Substitutions in a nanobody against a clostridial HPr domain-containing protein

The target is an HPr domain-containing protein from Clostridia.

Target sequence: MKEFNVYLNSIDKVKNFVEKMSKYPFDIDIVSGRYVIDAKSIMGIFSLNLENQLTVIPHTEDEEALSKFSDDIKEYIA

Starting nanobody, numbered sequentially along the chain: ELQLVESGGGLVQAGGSLTVSCAASGFVFSIRTMGWSRQAPGKERELVAMINRGGLIEYADTVEGRFTISRDNAKNTLYLQMNSLKPEDTAMYYCVALVFRRRGDDYVGVYYWGQGTQVTVSG

Here is the predicted structure of the unmutated complex.
């Protein structure tokens, strides 16, 4: 399963990130320690400690989709 | 059992003000991210305001400057003060809470919704 480490350390980054994630048809999780939330949910991300590094997990095995996802997430990479 | 009960909705003239409330029980209120969502007929739900544990607040662009979210941790109550109301603010207003529930070794965010309170803005 492909994972990406990111920082979403401003509200503008959070808003932009959620907008991008919401366009994908597959589920995407954000993990902070033991807490798991939907990356398409701005309220969920708003609940996390945004100073911490977060792990993003797109639930797809489609390599073309993963390549596009990797490009979209590049600006947030820790 | 977790409950969210909204109240205070009603009919109000355009330009008027109204406060809706959400009484919460069955969870530790003070540590939860809370929000107000609304749904007008034929439209998708829109999150209009949210407040996190640390007191950070965000509003939808459509209501910023007119709506104020606040919470009273002693009363386990969430508020939405709505000023300068417009007909397009007409909607069912829902209280929403994000609560982390244990699922195996992890905690998963689960959303809880109230039944809603209707706000109708005429004029």
């Amino acid at each position: 399963m492909k994972e990406f480490n990111v920082y979403l350390n401003s509200i503008d980054k959070v808003k932009n990130f959620v907008e991008k994630m919401s366009k994908y048809p597959f589920d995407i999780d954000i993990v902070s320690g033991r807490y798991v939330i939907d990356a398409k949910s701005i309220m969920g991300i708003f609940s996390l400690n945004l100073e911490n590094q977060l792990t993003v997990i797109p639930h797809t095995e489609d390599e073309e989709a993963l390549s596009k996802f990797s490009d979209d997430i590049k600006e947030y990479i820790a | 059992e977790l409950q969210l009960v909204e109240s205070g909705g009603g009919l109000v003239q355009a330009g008027g003000s109204l406060t809706v409330s959400c009484a919460a029980s069955g969870f530790v209120f003070s540590i939860r991210t809370m929000g107000w969502s609304r749904q007008a007929p034929g439209k998708e739900r829109e999150l209009v305001a949210m407040i996190n544990r640390g007191g950070l607040i965000e509003y939808a662009d459509t209501v910023e400057g007119r709506f104020t979210i606040s919470r009273d941790n002693a009363k386990n109550t969430l508020y939405l003060q709505m000023n300068s109301l417009k007909p397009e603010d007409t909607a069912m207003y829902y209280c929403v809470a994000l609560v982390f529930r244990r699922r195996g070794d992890d905690y998963v965010g689960v959303y809880y919704w109230g039944q809603g309170t209707q706000v109708t803005v005429s004029g």

Every structure and effect described here comes from comparing computer predictions of the complex, and none is measured.

Problem: The binder's Met50, in CDR2, rests against target Ile42, Met43 and Phe46. What does Met50Asn do to the starting design?

Solution: It is predicted to be harmful, so the start remains the running best. Asn50 reaches only target Met43, and binder Glu58 loses its salt bridge to target Lys15. A short, polar side chain probably covers this hydrophobic patch poorly.

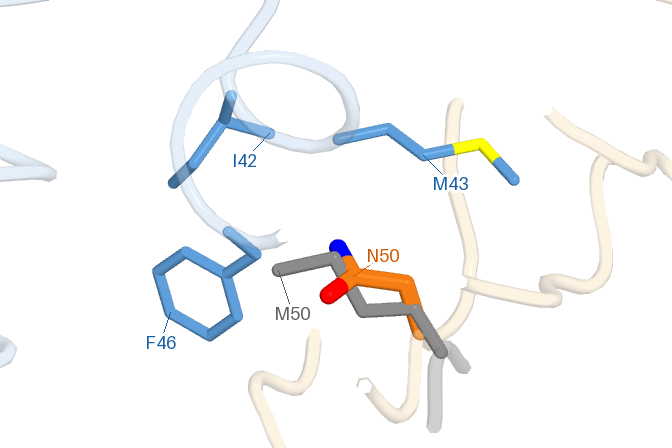
Met50Asn, with the old side chain in gray, the new one in orange, and target Ile42, Met43 and Phe46 in blue. Throughout, dashed lines are the polar contacts of just the one model drawn; a bond that most other predictions lack is treated as absent in the text.

Problem: Gly109, in the binder's CDR3, shares a backbone hydrogen bond with target Val36. How does Gly109Phe fare?

Solution: The substitution is predicted to be harmful and is dropped. The ring meets target Ile37, Ser47 and Leu48, but the backbone bond disappears and binder Phe100 loses touch with target Ile37. The added bulk seems to push the loop out of place.

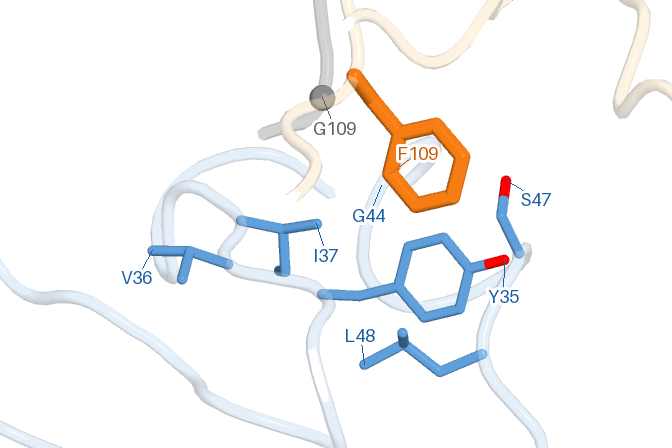
Gly109Phe among target Val36, Ile37, Ser47 and Leu48.

Problem: In CDR3, Phe100 lies against target Tyr35 and Ile37, while Val108 only grazes target Val36. What follows from Phe100Leu together with Val108Gly?

Solution: The pair is predicted to be very harmful and is discarded. This candidate cannot be placed reliably on the target, so its contacts are unknown. Lost aromatic packing or a floppier loop could be responsible.

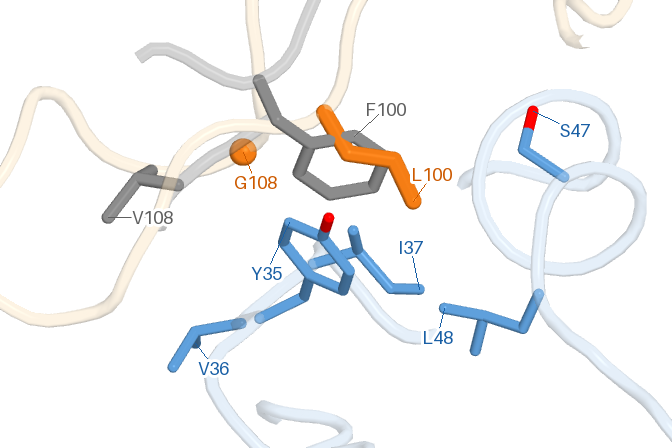
Phe100Leu and Val108Gly near target Tyr35, Val36 and Ile37.

Problem: Leu98 of CDR3 sits against target Met43 and Gly44, both in a helix. What is the effect of Leu98His?

Solution: It is predicted to be helpful, and this candidate becomes the running best. His98 keeps both contacts and adds a hydrogen bond to target Ser47. In this setting, the benefit may come from a ring that can both pack and pair with a hydroxyl.

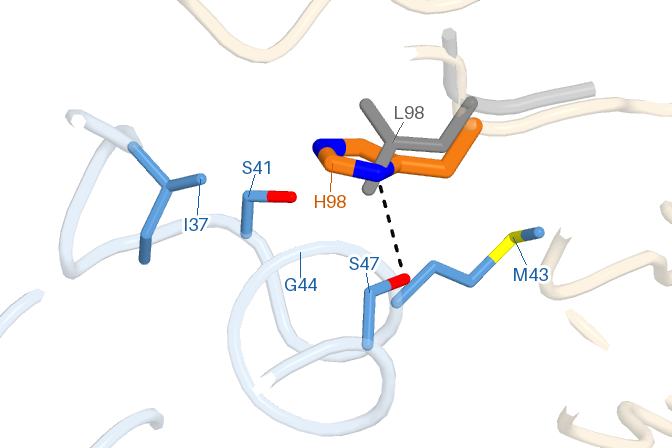
Leu98His beside target Met43, Gly44 and Ser47.

Problem: Its CDR3 neighbour Ala97 makes only faint contact with target Met43. How does Ala97Lys compare with the running best?

Solution: Lysine is predicted to be very harmful, so alanine stays. No dependable arrangement of the complex emerges, leaving no contacts to interpret. A long, charged side chain may disturb the nanobody's own packing at the base of the loop.

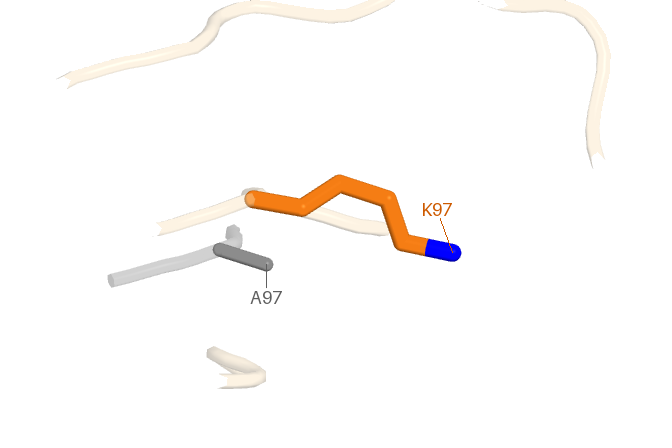
Ala97Lys, with no target residue close enough to be drawn.

Problem: Tyr107 of CDR3 bonds through its backbone to the backbones of target Arg34 and Val36, and leans on target Arg34 and Tyr35. What does Tyr107Leu do?

Solution: Predicted to be helpful, it joins the running best. Leu107 retains the backbone bonds and the contact with target Tyr35 but no longer packs against target Arg34. With nothing added, the contacts do not explain the gain.

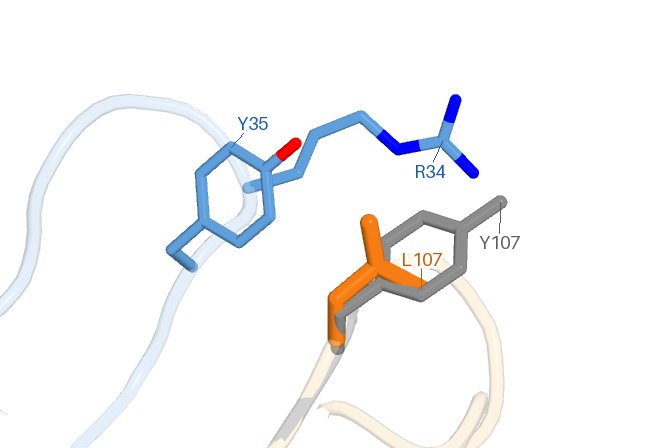
Tyr107Leu next to target Arg34 and Tyr35.

Problem: Gly35 of CDR1 hardly reaches target Met43. Glu58 of CDR2 touches target Ile11 and Phe46 and forms a salt bridge with target Lys15. What happens with Gly35Thr plus Glu58Gly?

Solution: Together they are predicted to be very harmful, and neither is kept. Thr35 now contacts target Met43, while binder Met50 ceases to. Gly58 has no salt bridge and almost no packing. Crowding at position 35 and a gap at 58 are both plausible causes.

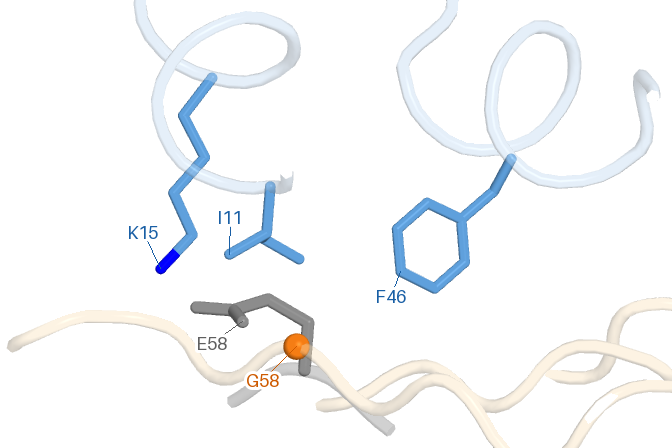
Glu58Gly with target Ile11, Lys15 and Phe46.

Problem: Met34 of CDR1 just brushes target Met43, and binder Glu58 has the contacts described above. How does a candidate with Met34Leu and Glu58Leu fare?

Solution: The combination is predicted to be helpful, and both substitutions carry forward. Leu34 remains marginal to the interface, while Leu58 gives up the salt bridge and lies against target Lys15 and Phe46. Leucine may suit the aromatic ring and the lysine's hydrocarbon stem, though neither substitution can be credited alone.

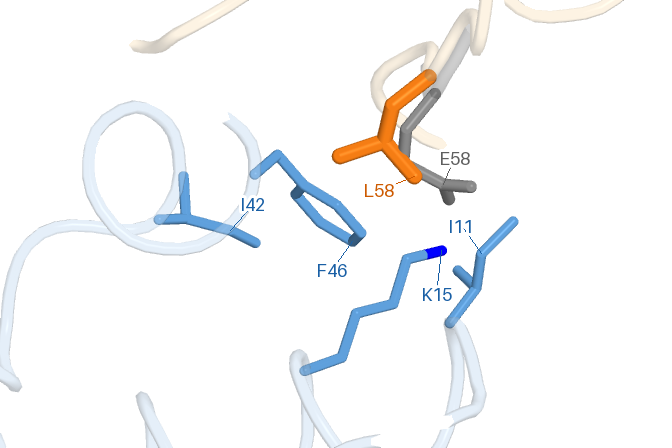
Glu58Leu with target Ile11, Lys15, Ile42 and Phe46.

Problem: Binder His98 touches target Met43 and Gly44 and hydrogen-bonds to target Ser47. What comes of His98Ser?

Solution: Serine is predicted to be harmful, and the running best stands. Only the contact with target Met43 survives at this position. The side chain is probably too short to cover Gly44 or reach Ser47 on the target helix.

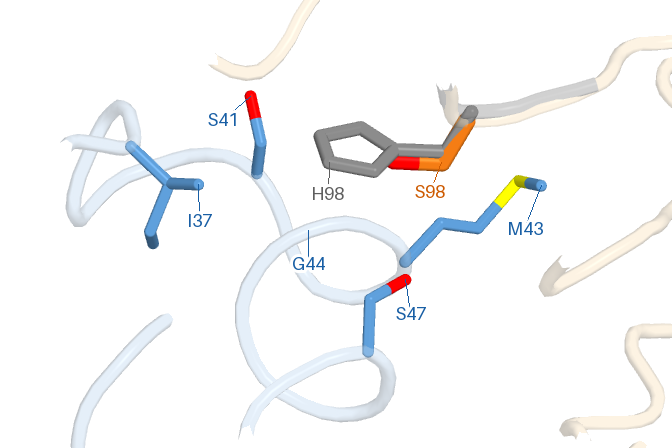
His98Ser facing target Met43, Gly44 and Ser47.

Problem: Asp105 of CDR3 uses its backbone to hydrogen-bond with target Arg34. What is the effect of Asp105Gln?

Solution: It is predicted to be harmless but no improvement, and is not adopted. Gln105 makes the same bond, which suggests that the backbone matters more here than the negative charge.

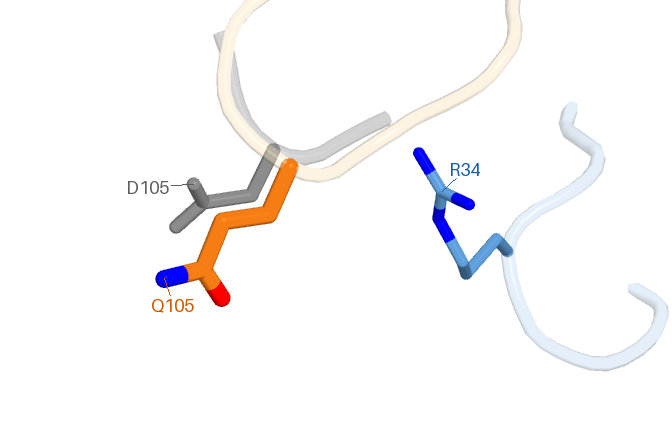
Asp105Gln beside target Arg34.

Problem: Leu56 of CDR2 contacts target Ile11 and Phe46. How does Leu56Val compare?

Solution: The predicted effect is neutral, so leucine remains. Val56 touches the same two residues, and a somewhat smaller hydrophobic side chain apparently serves as well.

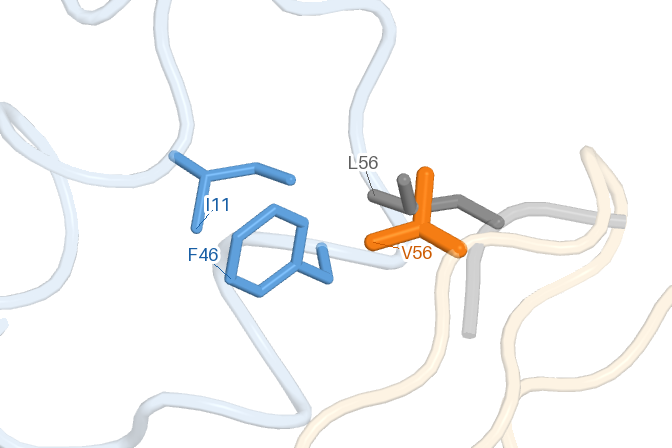
Leu56Val near target Ile11 and Phe46.

Problem: Binder His98 still spans target Met43, Gly44 and Ser47. What does His98Leu, a return to the starting residue, do now?

Solution: The reversal is predicted to be harmless, with no gain, and histidine stays. Leu98 keeps the packing but lacks the bond to target Ser47, while binder Leu107 picks up a contact with target Arg34. Histidine's earlier advantage may depend on the rest of the binder, which has since changed.

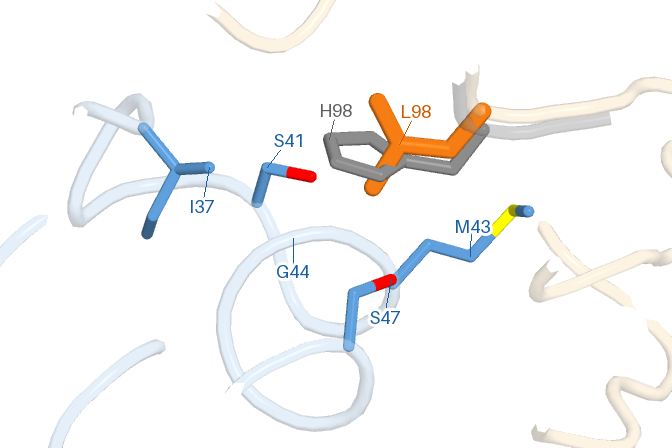
His98Leu against target Met43, Gly44 and Ser47.

Problem: Binder His98 has those same three partners, and binder Leu107 touches target Tyr35 while pairing with the backbones of target Arg34 and Val36. What results from His98Phe with Leu107Ile?

Solution: The pair is predicted to be neutral and is not carried forward. Phe98 covers all three partners without a hydrogen bond. Ile107 keeps leucine's contacts and adds packing against target Arg34, but binder Gly109 loses its bond to target Val36. Gains and losses may cancel.

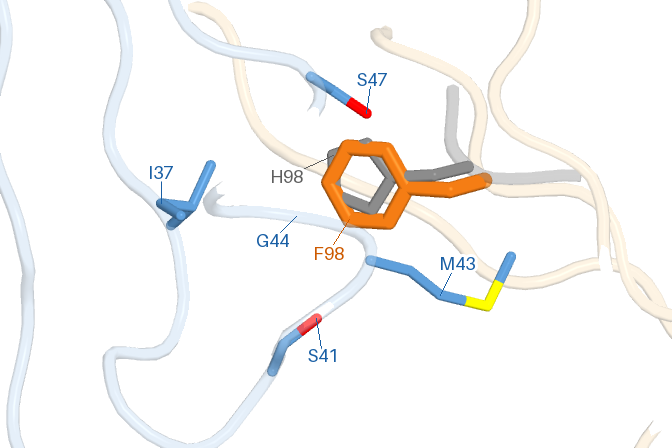
His98Phe alongside target Met43, Gly44 and Ser47.

Problem: Binder His98 both packs against the target helix and bonds to its Ser47. How does His98Asn fare?

Solution: Asparagine is predicted to be harmless, without displacing the running best. It keeps the hydrogen bond and loses the packing. The variants at this position suggest that either covering target Gly44 or bonding to target Ser47 now suffices, and serine does neither.

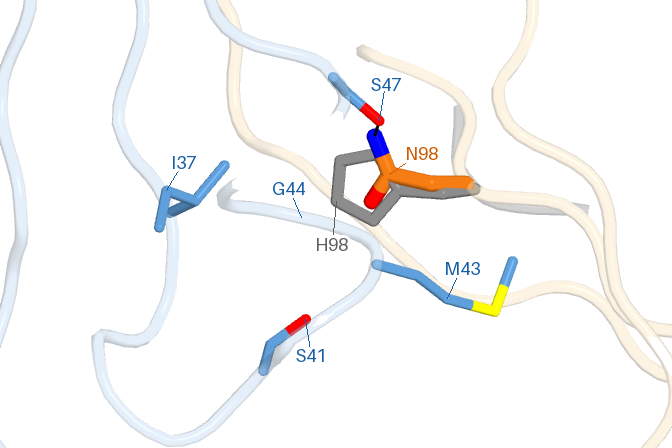
His98Asn near target Met43, Gly44 and Ser47.

Problem: Asp106 of CDR3 rests on target Val36. What does Asp106Thr do?

Solution: The prediction is essentially unchanged, and aspartate is retained. Thr106 makes the same contact, so this position probably has no need of a charge.

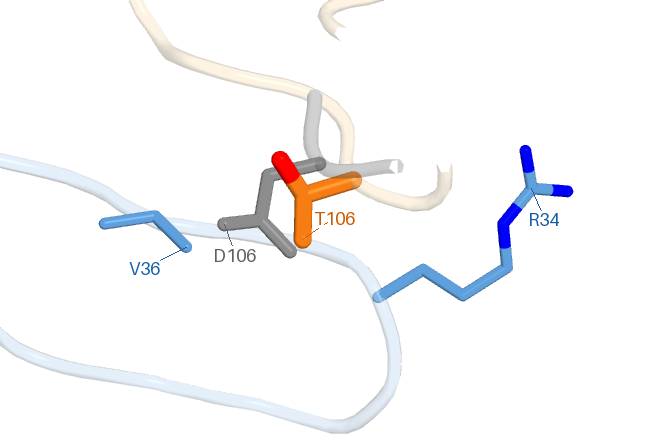
Asp106Thr with target Arg34 and Val36.

Problem: In the running best, binder Phe100 contacts target Tyr35, Ile37 and Ser47. What is the effect of Phe100Pro?

Solution: Proline is predicted to be very harmful and is rejected. It touches only target Tyr35, and the backbone bond between binder Gly109 and target Val36 is lost. Removing the broad aromatic ring is the likely cause, and proline's restricted backbone may also distort the loop.

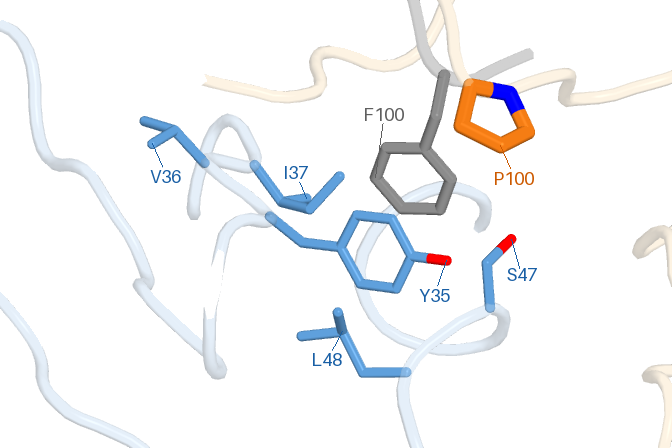
Phe100Pro among target Tyr35, Val36, Ile37 and Ser47.

Problem: With binder Phe100 still against target Tyr35, Ile37 and Ser47, what does Phe100Leu do on its own?

Solution: This too is predicted to be very harmful, so phenylalanine stays. Leu100 reaches only target Tyr35. Hydrophobic character alone seems insufficient without the ring's size and shape. This substitution could account for much of the harm in its earlier pairing with Val108Gly.

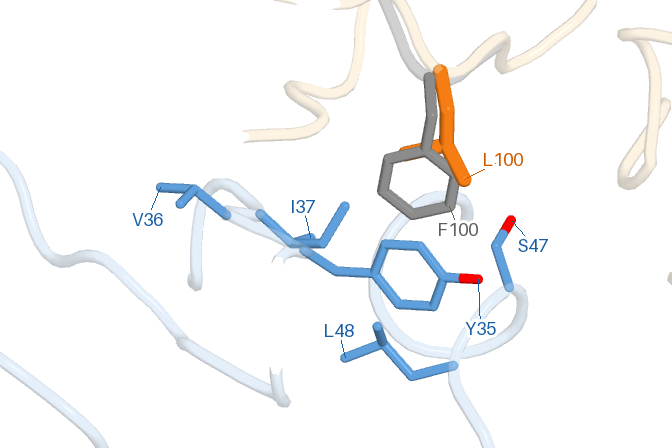
Phe100Leu among target Tyr35, Ile37 and Ser47.

Problem: Thr33 of CDR1 touches target Met43 and hydrogen-bonds to target Ser47. Binder Leu107 lies on target Tyr35 and bonds to the backbone on either side of it. What happens with Thr33Val and Leu107Tyr?

Solution: They are predicted to be harmful together and are left out. Val33 contacts target Met43, Phe46 and Ser47 but has no hydroxyl for the hydrogen bond, while Tyr107 keeps leucine's contacts. The missing bond may matter, but tyrosine has already ranked below leucine at 107, so valine's share is uncertain.

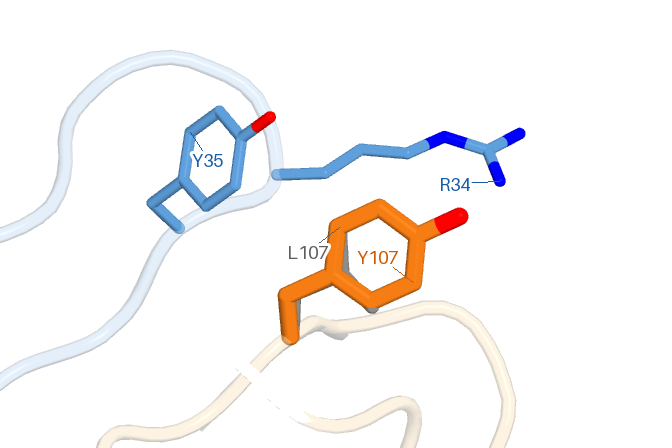
Leu107Tyr next to target Arg34 and Tyr35.

Problem: Tyr111 of CDR3 hydrogen-bonds to target Ser41 and presses against both it and target Met43. How does Tyr111His compare?

Solution: Histidine is predicted to be helpful and enters the running best. It keeps the hydrogen bond and sheds the packing. A smaller polar ring may make that bond with less crowding, although the contacts alone do not explain the improvement.

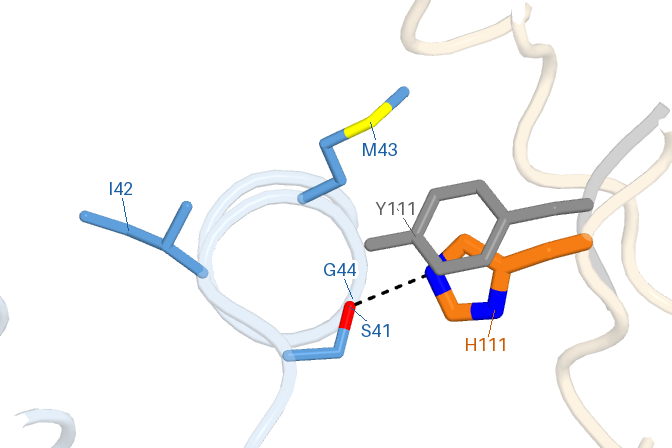
Tyr111His beside target Ser41 and Met43.

This candidate is the best overall. It carries Met34Leu, Glu58Leu, Leu98His, Tyr107Leu and Tyr111His, has a confidently modelled interface, and is predicted to be far better than the start.

Final sequence: ELQLVESGGGLVQAGGSLTVSCAASGFVFSIRTLGWSRQAPGKERELVAMINRGGLILYADTVEGRFTISRDNAKNTLYLQMNSLKPEDTAMYYCVAHVFRRRGDDLVGVHYWGQGTQVTVSG

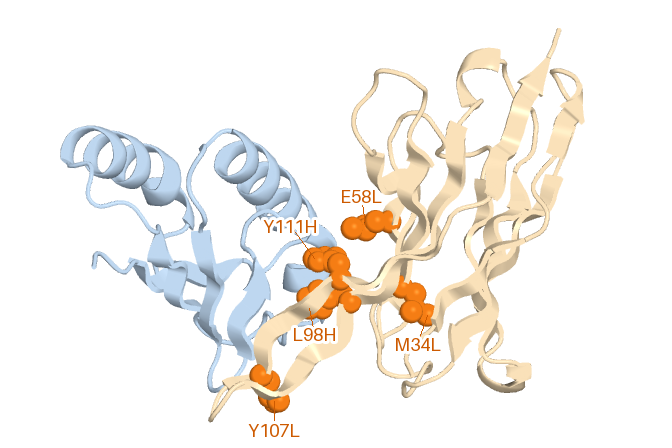
The whole final complex, with the target in pale blue, the binder in pale orange and the side chains that differ from the start as orange spheres.

The predictions favor a binder that covers target Ile11, Ile42, Met43 and Phe46 with hydrophobic side chains, here binder Leu47, Met50, Leu56, Leu58 and Val96. Valine also serves at 56, and Leu58 is supported only in company with Leu34. Beside this patch, binder Thr33 and His98 hydrogen-bond to target Ser47, and binder Asn52 to the backbone of target Phe46. Histidine is preferred to tyrosine at binder position 111, opposite target Ser41. Position 98 is fairly tolerant, provided it covers target Gly44 or bonds to target Ser47.

Along the target's strand, the predictions favor backbone pairing through binder positions 107 and 109, with leucine over tyrosine at the first and glycine over phenylalanine at the second. They strongly favor binder Phe100, whose ring bridges target Tyr35, Ile37 and Ser47, while the binder's charges at 105 and 106 each appear dispensable. They disfavor leucine or proline at 100, lysine at 97, serine at 98, asparagine at 50, and threonine at 35 combined with glycine at 58.